# Shaping a nanobody against a Klebsiella lipase chaperone

A lone tryptophan, set in a helix among arginines and glutamines, is the most distinctive residue of the site studied here. It belongs to the target, the lipase secretion chaperone of Klebsiella pneumoniae.

The target sequence, possibly one domain of the protein: MRTALVGAEATQRLETLDIQRNAWQQRVTGYLNQRDEVLHSNMSDNAKKQAIQQLRQQQISSSQEQLRLRTFETVHDQGGELP

The starting binder, a 126-residue nanobody: QVQLVESGGGLVQAGGSLRLSCAASGNIFSISLVGWYRQTPGSQRELVATIDPRNINYAGNTNYVDSVKGRFTISGDNAKNTVYLQMSSLKPEDTAVYYCNLLVFGLNPDDPDDYWGQGTQVTVSS

The predicted pose of the binder on its target:
Amino acid sequence: MRTALVGAEATQRLETLDIQRNAWQQRVTGYLNQRDEVLHSNMSDNAKKQAIQQLRQQQISSSQEQLRLRTFETVHDQGGELP
Amino acid sequence: QVQLVESGGGLVQAGGSLRLSCAASGNIFSISLVGWYRQTPGSQRELVATIDPRNINYAGNTNYVDSVKGRFTISGDNAKNTVYLQMSSLKPEDTAVYYCNLLVFGLNPDDPDDYWGQGTQVTVSS
């Protein structure tokens, strides 16, 4: 649905946000899958912590993303549904 | 855009209780998870608890970090568009500014609308 005050530029902006949202969702899902693999591996507890810290840094760059990621980890680990 | 406003903080002695409120300017049931976070000066914000107000009656709709399990309870009241954090058995290390925020999966982290409010101060004296 369009408003009378917006045109092709506003529509392109909404499409860009949708693409960025989907990319962020794919990064989070991929990270959680890789993290699960590390947690279920035969590595020592210390090696698991180091590997997960590296995964976080490689996948997620901003402090706001890191905070949201910590929230998703908590929900995921406790069996909750991600949004 | 939904706005969230925190209230209910204050000064309380260790072992005491407080209930924080997170009031929404719109209907939060259709939006996403709500999280309570806290921050001390010089530290990054940390998660405290989450609730999915879309599924308020289902198991797993709430989650807690280990440091608050058994002491804090997050809940929602759909009629009031409000999420609460009931804090009990408070400790001096719970002293922080508490914030609520929406956690919409897929929000662009660089989106300027992902702002935090002023929060509500909780101070727990020994």

All structures here are predicted, and every verdict on binding is computed from them rather than measured. Residues are numbered sequentially along each chain, not by an antibody scheme. Each change is made to the template, meaning the best binder so far.

## Design 1

Problem: What follows from combining R54K in CDR2 with L103S and L107F in CDR3?

Solution: Predicted binding is weaker. Neither the starting nanobody nor this variant can be placed reliably on the target, so contacts cannot explain the result.

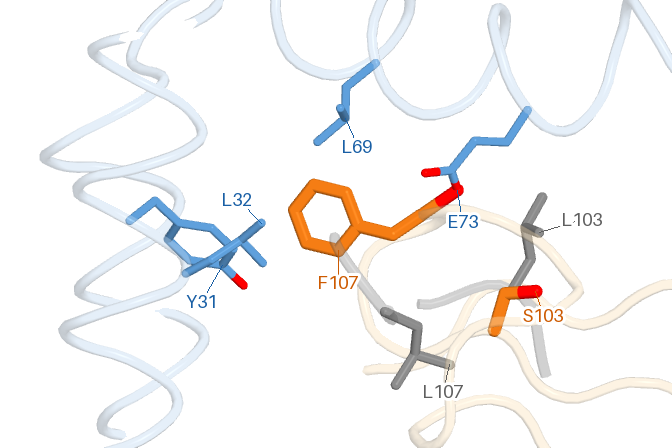
L107F and L103S near target Tyr31, Leu32, Leu69 and Glu73, with the old binder overlaid on the new pose, old side chains gray, new ones orange and target residues blue. The close-ups each come from a single predicted structure, whose polar contacts are dashed; the discussion ignores those that don't recur across predictions.

## Design 2

Problem: How does L103T, in CDR3, fare alone?

Solution: It is predicted to be deleterious. Threonine is shorter and more polar than leucine, but without a dependable pose its effect cannot be traced.

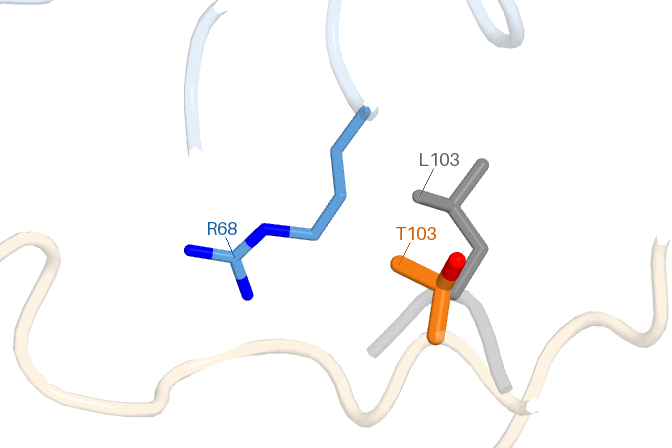
L103T beside target Arg68, with the old binder overlaid.

## Design 3

Problem: What do L33N, T50V and G106V, one in each CDR, do together?

Solution: They weaken predicted binding. The pose is still uncertain, and no single change can be blamed. The starting sequence remains the template.

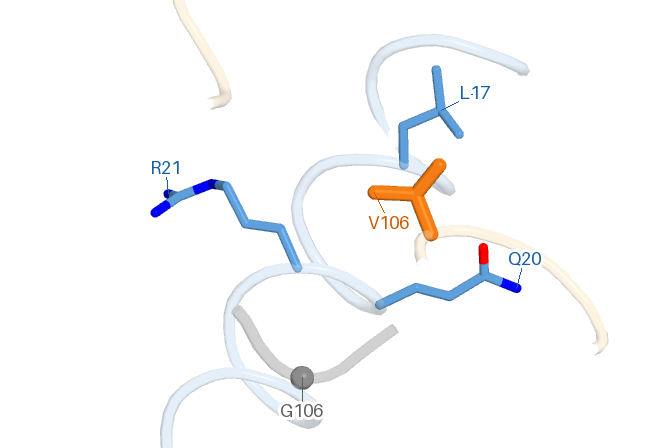
G106V near target Leu17, Gln20 and Arg21, with the old binder overlaid.

## Design 4

Problem: What happens when Y58R in CDR2 accompanies L107G and N108P in CDR3?

Solution: Predicted binding is stronger, and all three changes enter the template. A defined pose emerges: binder Pro108 rests against target Gln20, binder Gly107 grazes target Arg21 and Arg68, and binder Arg58 has no consistent partner. Glycine permits unusual backbone angles and proline restricts them, so the pair may shape a turn that fits here, though no change is tested separately.

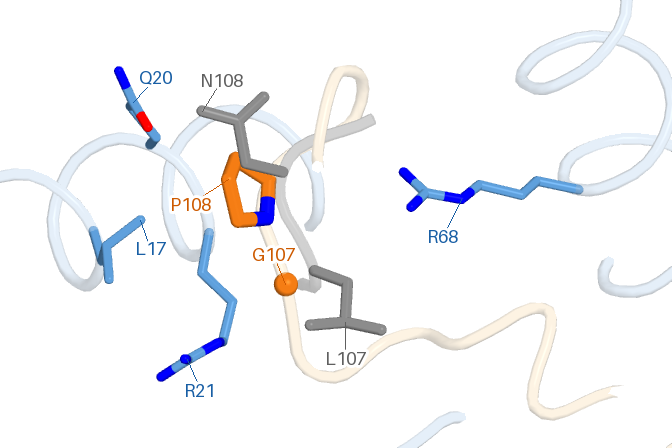
N108P and L107G with target Leu17, Gln20, Arg21 and Arg68.

## Design 5

Problem: F105N trades an aromatic ring in CDR3 for a small amide. What is the effect?

Solution: The change is predicted to be beneficial and is kept. Phenylalanine lies against target Gln25, Phe72 and Pro83, whereas asparagine only brushes target Arg21, Gln25 and Pro83. Binder Arg54 also gains contact with that proline. Lighter packing does not readily explain the gain; perhaps the ring crowds this partly polar patch.

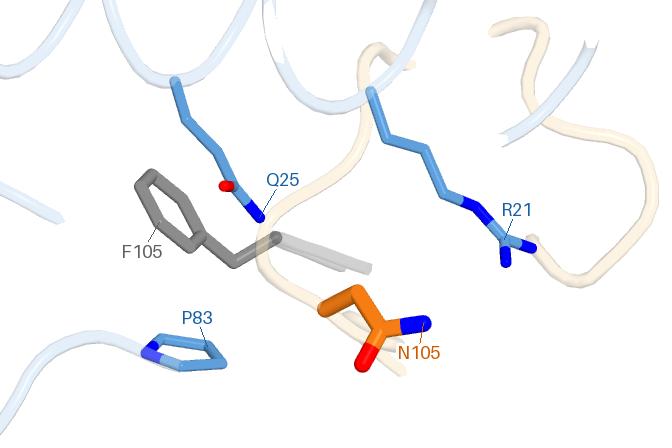
F105N among target Arg21, Gln25 and Pro83, with the old binder overlaid.

## Design 6

Problem: How does CDR3 respond to the added acid of G106D?

Solution: The predicted effect is neutral, so the template keeps glycine. Its backbone hydrogen bond to target Trp24 gives way to aspartate packing against target Arg21. Other CDR3 residues gain contacts with target Arg68, Phe72 and Pro83, while the losses include binder Asp114's salt bridge to target Arg68. These shifts may roughly cancel.

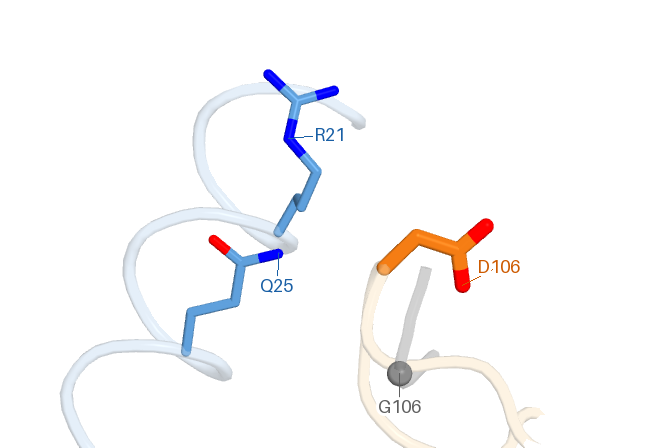
G106D near target Arg21 and Gln25, with the old binder overlaid.

## Design 7

Problem: What comes of placing a large aromatic in CDR3 with P109W?

Solution: Predicted binding weakens. Proline sits against target Gln64 and Glu65, but tryptophan meets target Gln20 instead, and binder Asn105 picks up target Phe72. The compact proline probably offers a fit and a backbone constraint that the indole cannot replace.

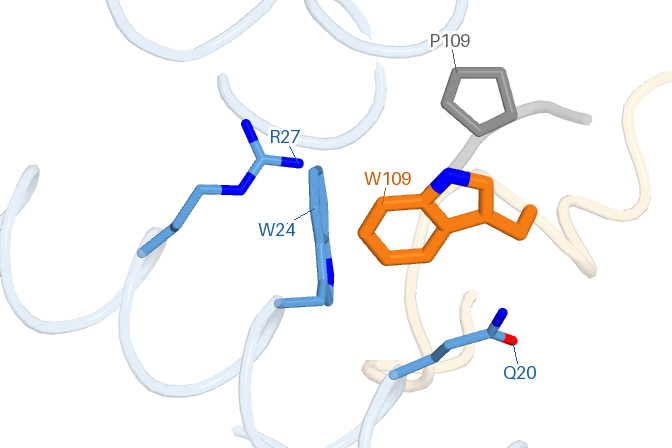
P109W near target Gln20, Trp24 and Arg27, with the old binder overlaid.

## Design 8

Problem: D113S removes a negative charge from CDR3. How does it compare?

Solution: It is predicted to be deleterious. Aspartate forms a salt bridge with target Arg21, while serine merely skims target Gln64 and Arg68. Binder Gly106 also loses its bond to target Trp24, and two packing contacts go. A new bridge from binder Asp111 to target Arg68 apparently fails to compensate.

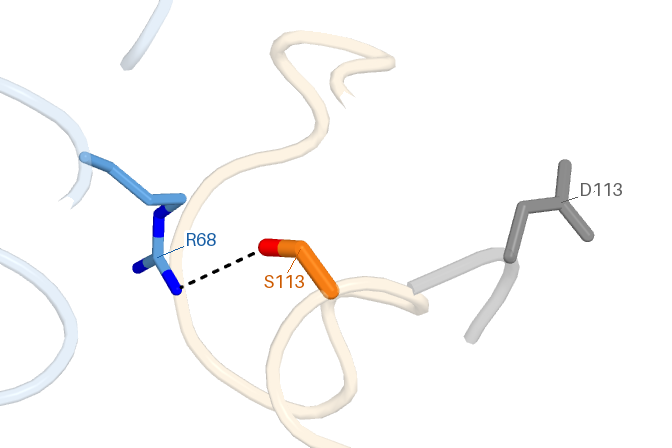
D113S beside target Arg68, with the old binder overlaid.

## Design 9

Problem: What is the joint effect of G107E, P109V and D114P in CDR3?

Solution: Predicted binding is far weaker, and no reliable pose remains. In the template, the backbone of binder Gly107 bonds to target Trp24 and Arg68, binder Pro109 meets target Gln64 and Glu65, and binder Asp114 pairs with target Arg68. Replacing a glycine, removing one proline and adding another likely reshapes the loop, although each change's share is unknown.

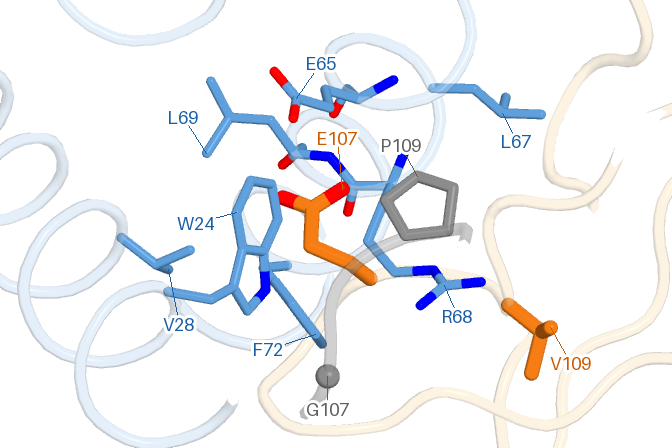
G107E and P109V laid onto the earlier pose, near target Trp24, Glu65, Arg68 and Phe72.

## Design 10

Problem: What does D52H do in CDR2?

Solution: It strengthens predicted binding and joins the template. Aspartate sits close to target Glu81, another negative charge, whereas histidine hydrogen-bonds to that residue's backbone. Binder Ser32 also takes over from binder Arg54 against target Pro83. Relief of repulsion, the new bond, or both could account for the gain.

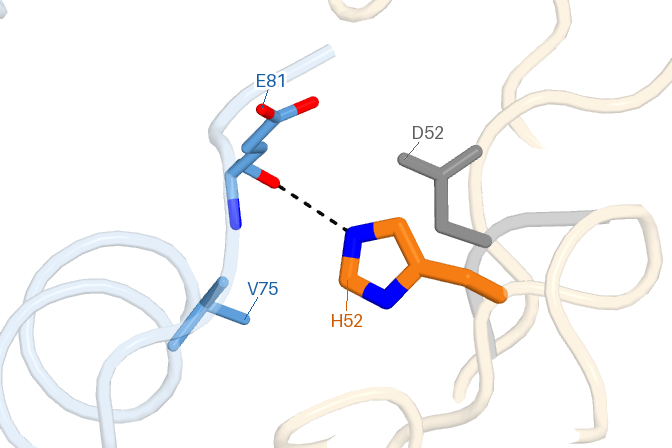
D52H with target Val75 and Glu81.

## Design 11

Problem: V104D turns a hydrophobic CDR3 residue into an acid. What results?

Solution: The change is predicted to be deleterious. Valine has no lasting target contact, and aspartate only just reaches target Arg21 and Pro83. Binder Pro109 gains target Trp24, but binder Pro112 leaves target Leu17. Valine may support the loop's shape from within.

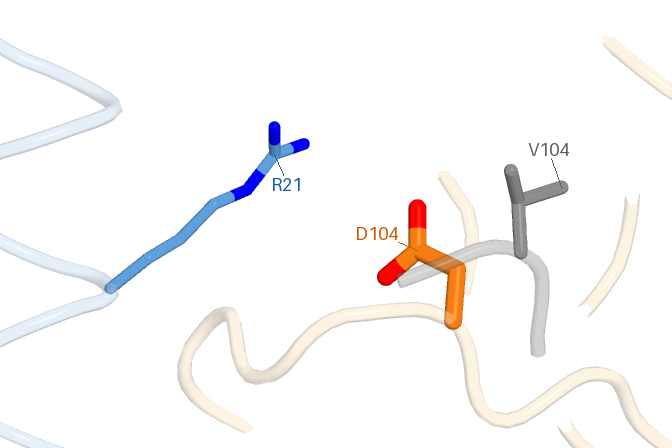
V104D near target Arg21.

## Design 12

Problem: D110L turns a CDR3 acid into a hydrophobic residue. How does that fare?

Solution: Binding is predicted to be weaker. Neither side chain engages the target steadily, and binder Pro108 even gains contact with target Arg21, so the contacts leave this unexplained. A position facing solvent might simply suit aspartate better.

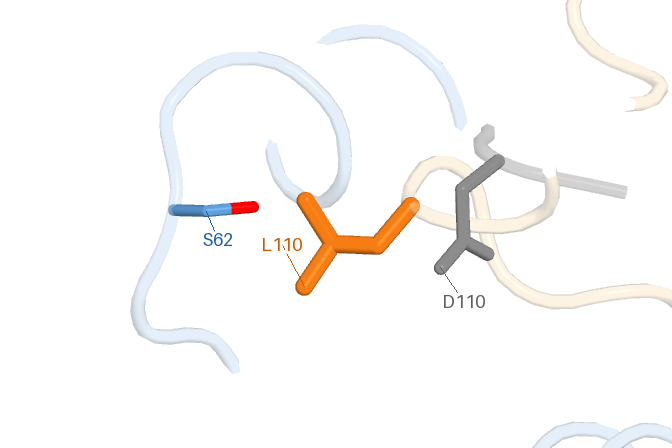
D110L near target Ser62.

## Design 13

Problem: What happens when V104D, G106E and D113G redistribute charge along CDR3?

Solution: The combination is predicted to be deleterious. Unlike valine, binder Asp104 makes a salt bridge and a backbone hydrogen bond with target Arg68. However, binder Glu106 only grazes target Trp24 and Gln25, lacking glycine's backbone bond, and binder positions 111 and 113 both lose their bridges to target Arg21. Amid other shifts, these losses seem to outweigh the gains.

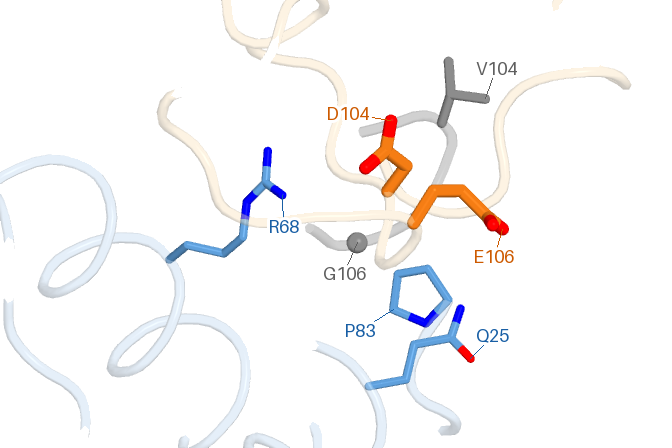
G106E and V104D with target Gln25, Arg68 and Pro83, with the old binder overlaid.

## Design 14

Problem: What is the effect of D114S, late in CDR3?

Solution: Predicted binding is weaker. The salt bridge to target Arg68 becomes a hydrogen bond, with no other contact altered. This suggests that the charge matters, since a neutral hydroxyl generally attracts arginine less than a carboxylate does.

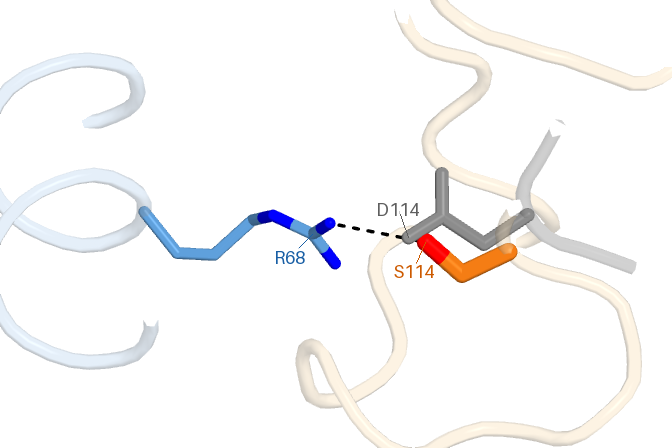
D114S beside target Arg68.

## Design 15

Problem: S32K puts a long, positive side chain in CDR1. What follows?

Solution: The change is predicted to be beneficial and is carried forward. Both serine and lysine lie against target Pro83, and binder Pro109 adds contact with target Trp24. Lysine may also complement the negative charge around target Glu81, though no salt bridge appears.

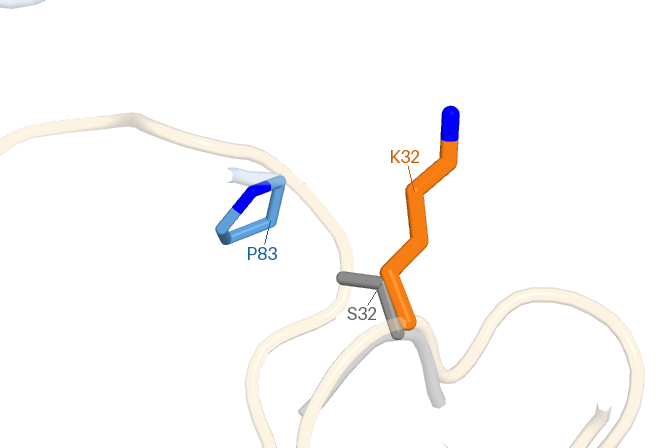
S32K beside target Pro83.

## Design 16

Problem: D111E lengthens a CDR3 acid by one carbon. How does it compare?

Solution: It is predicted to be neutral, and aspartate stays. Glutamate gives up the salt bridge to target Arg21 and finds no steady partner. The backbone bond of binder Gly106 moves from target Trp24 to Gln25, binder Asp114 adds packing against target Arg68, and binder Leu33 leaves target Pro83. This bridge appears replaceable when the loop can readjust.

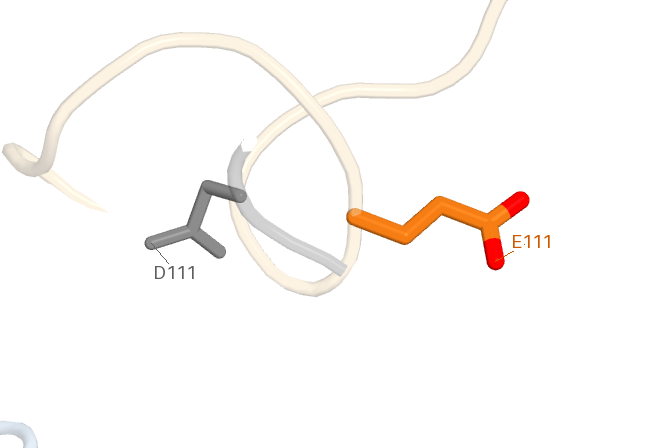
D111E with the old binder overlaid and no target residue near enough to show.

## Design 17

Problem: What does H52N, an amide in place of a ring, do in CDR2?

Solution: Predicted binding is about the same, so the template retains histidine. Histidine touches target Gly80 and bonds to the backbone of target Glu81, which asparagine scarcely reaches. Since losing these contacts costs little, the benefit of D52H probably comes mainly from removing the negative charge.

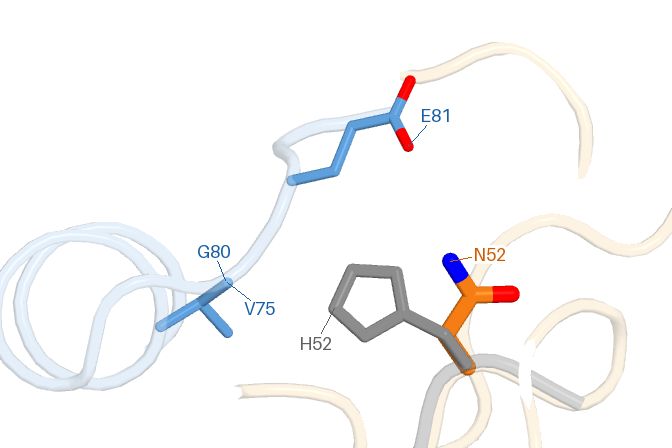
H52N with target Val75, Gly80 and Glu81.

## The resulting nanobody

Design 15 is the best overall, with predicted binding far stronger than at the start and a confidently modelled interface. It carries S32K, D52H, Y58R, F105N, L107G and N108P.

Its sequence: QVQLVESGGGLVQAGGSLRLSCAASGNIFSIKLVGWYRQTPGSQRELVATIHPRNINRAGNTNYVDSVKGRFTISGDNAKNTVYLQMSSLKPEDTAVYYCNLLVNGGPPDDPDDYWGQGTQVTVSS

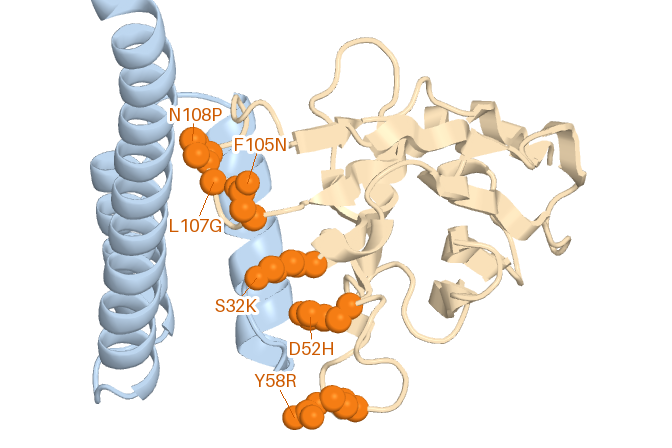
The whole final complex, with the target pale blue, the binder pale orange and side chains that differ from the start as orange spheres.

## What this target wants

The predictions favor a CDR3 of glycines and prolines around target Trp24. Binder Gly106 and Gly107 bond to it through the backbone, while binder Pro108 and Pro109 lie against it. Just before this turn, asparagine is preferred to phenylalanine at 105. Beyond it, the favored acids are binder Asp113, paired with target Arg21, and binder Asp114, paired with target Arg68. Position 111 accepts either acid.

Near the target's C-terminus, the predictions favor lysine at binder position 32 and histidine or asparagine at 52. Binder Leu33 and Leu103 add hydrophobic contact with target Pro83. The framework also takes part, though its contacts go untested: binder Tyr37, Arg45, Leu47, Asn63 and Tyr64 meet the target helix from Leu67 to Gln78.

The predictions disfavor an acid at binder position 52 or 104, tryptophan at 109, leucine at 110 and serine at 113 or 114. Above all, they argue against changing 107, 109 and 114 together in ways likely to reshape the CDR3 backbone.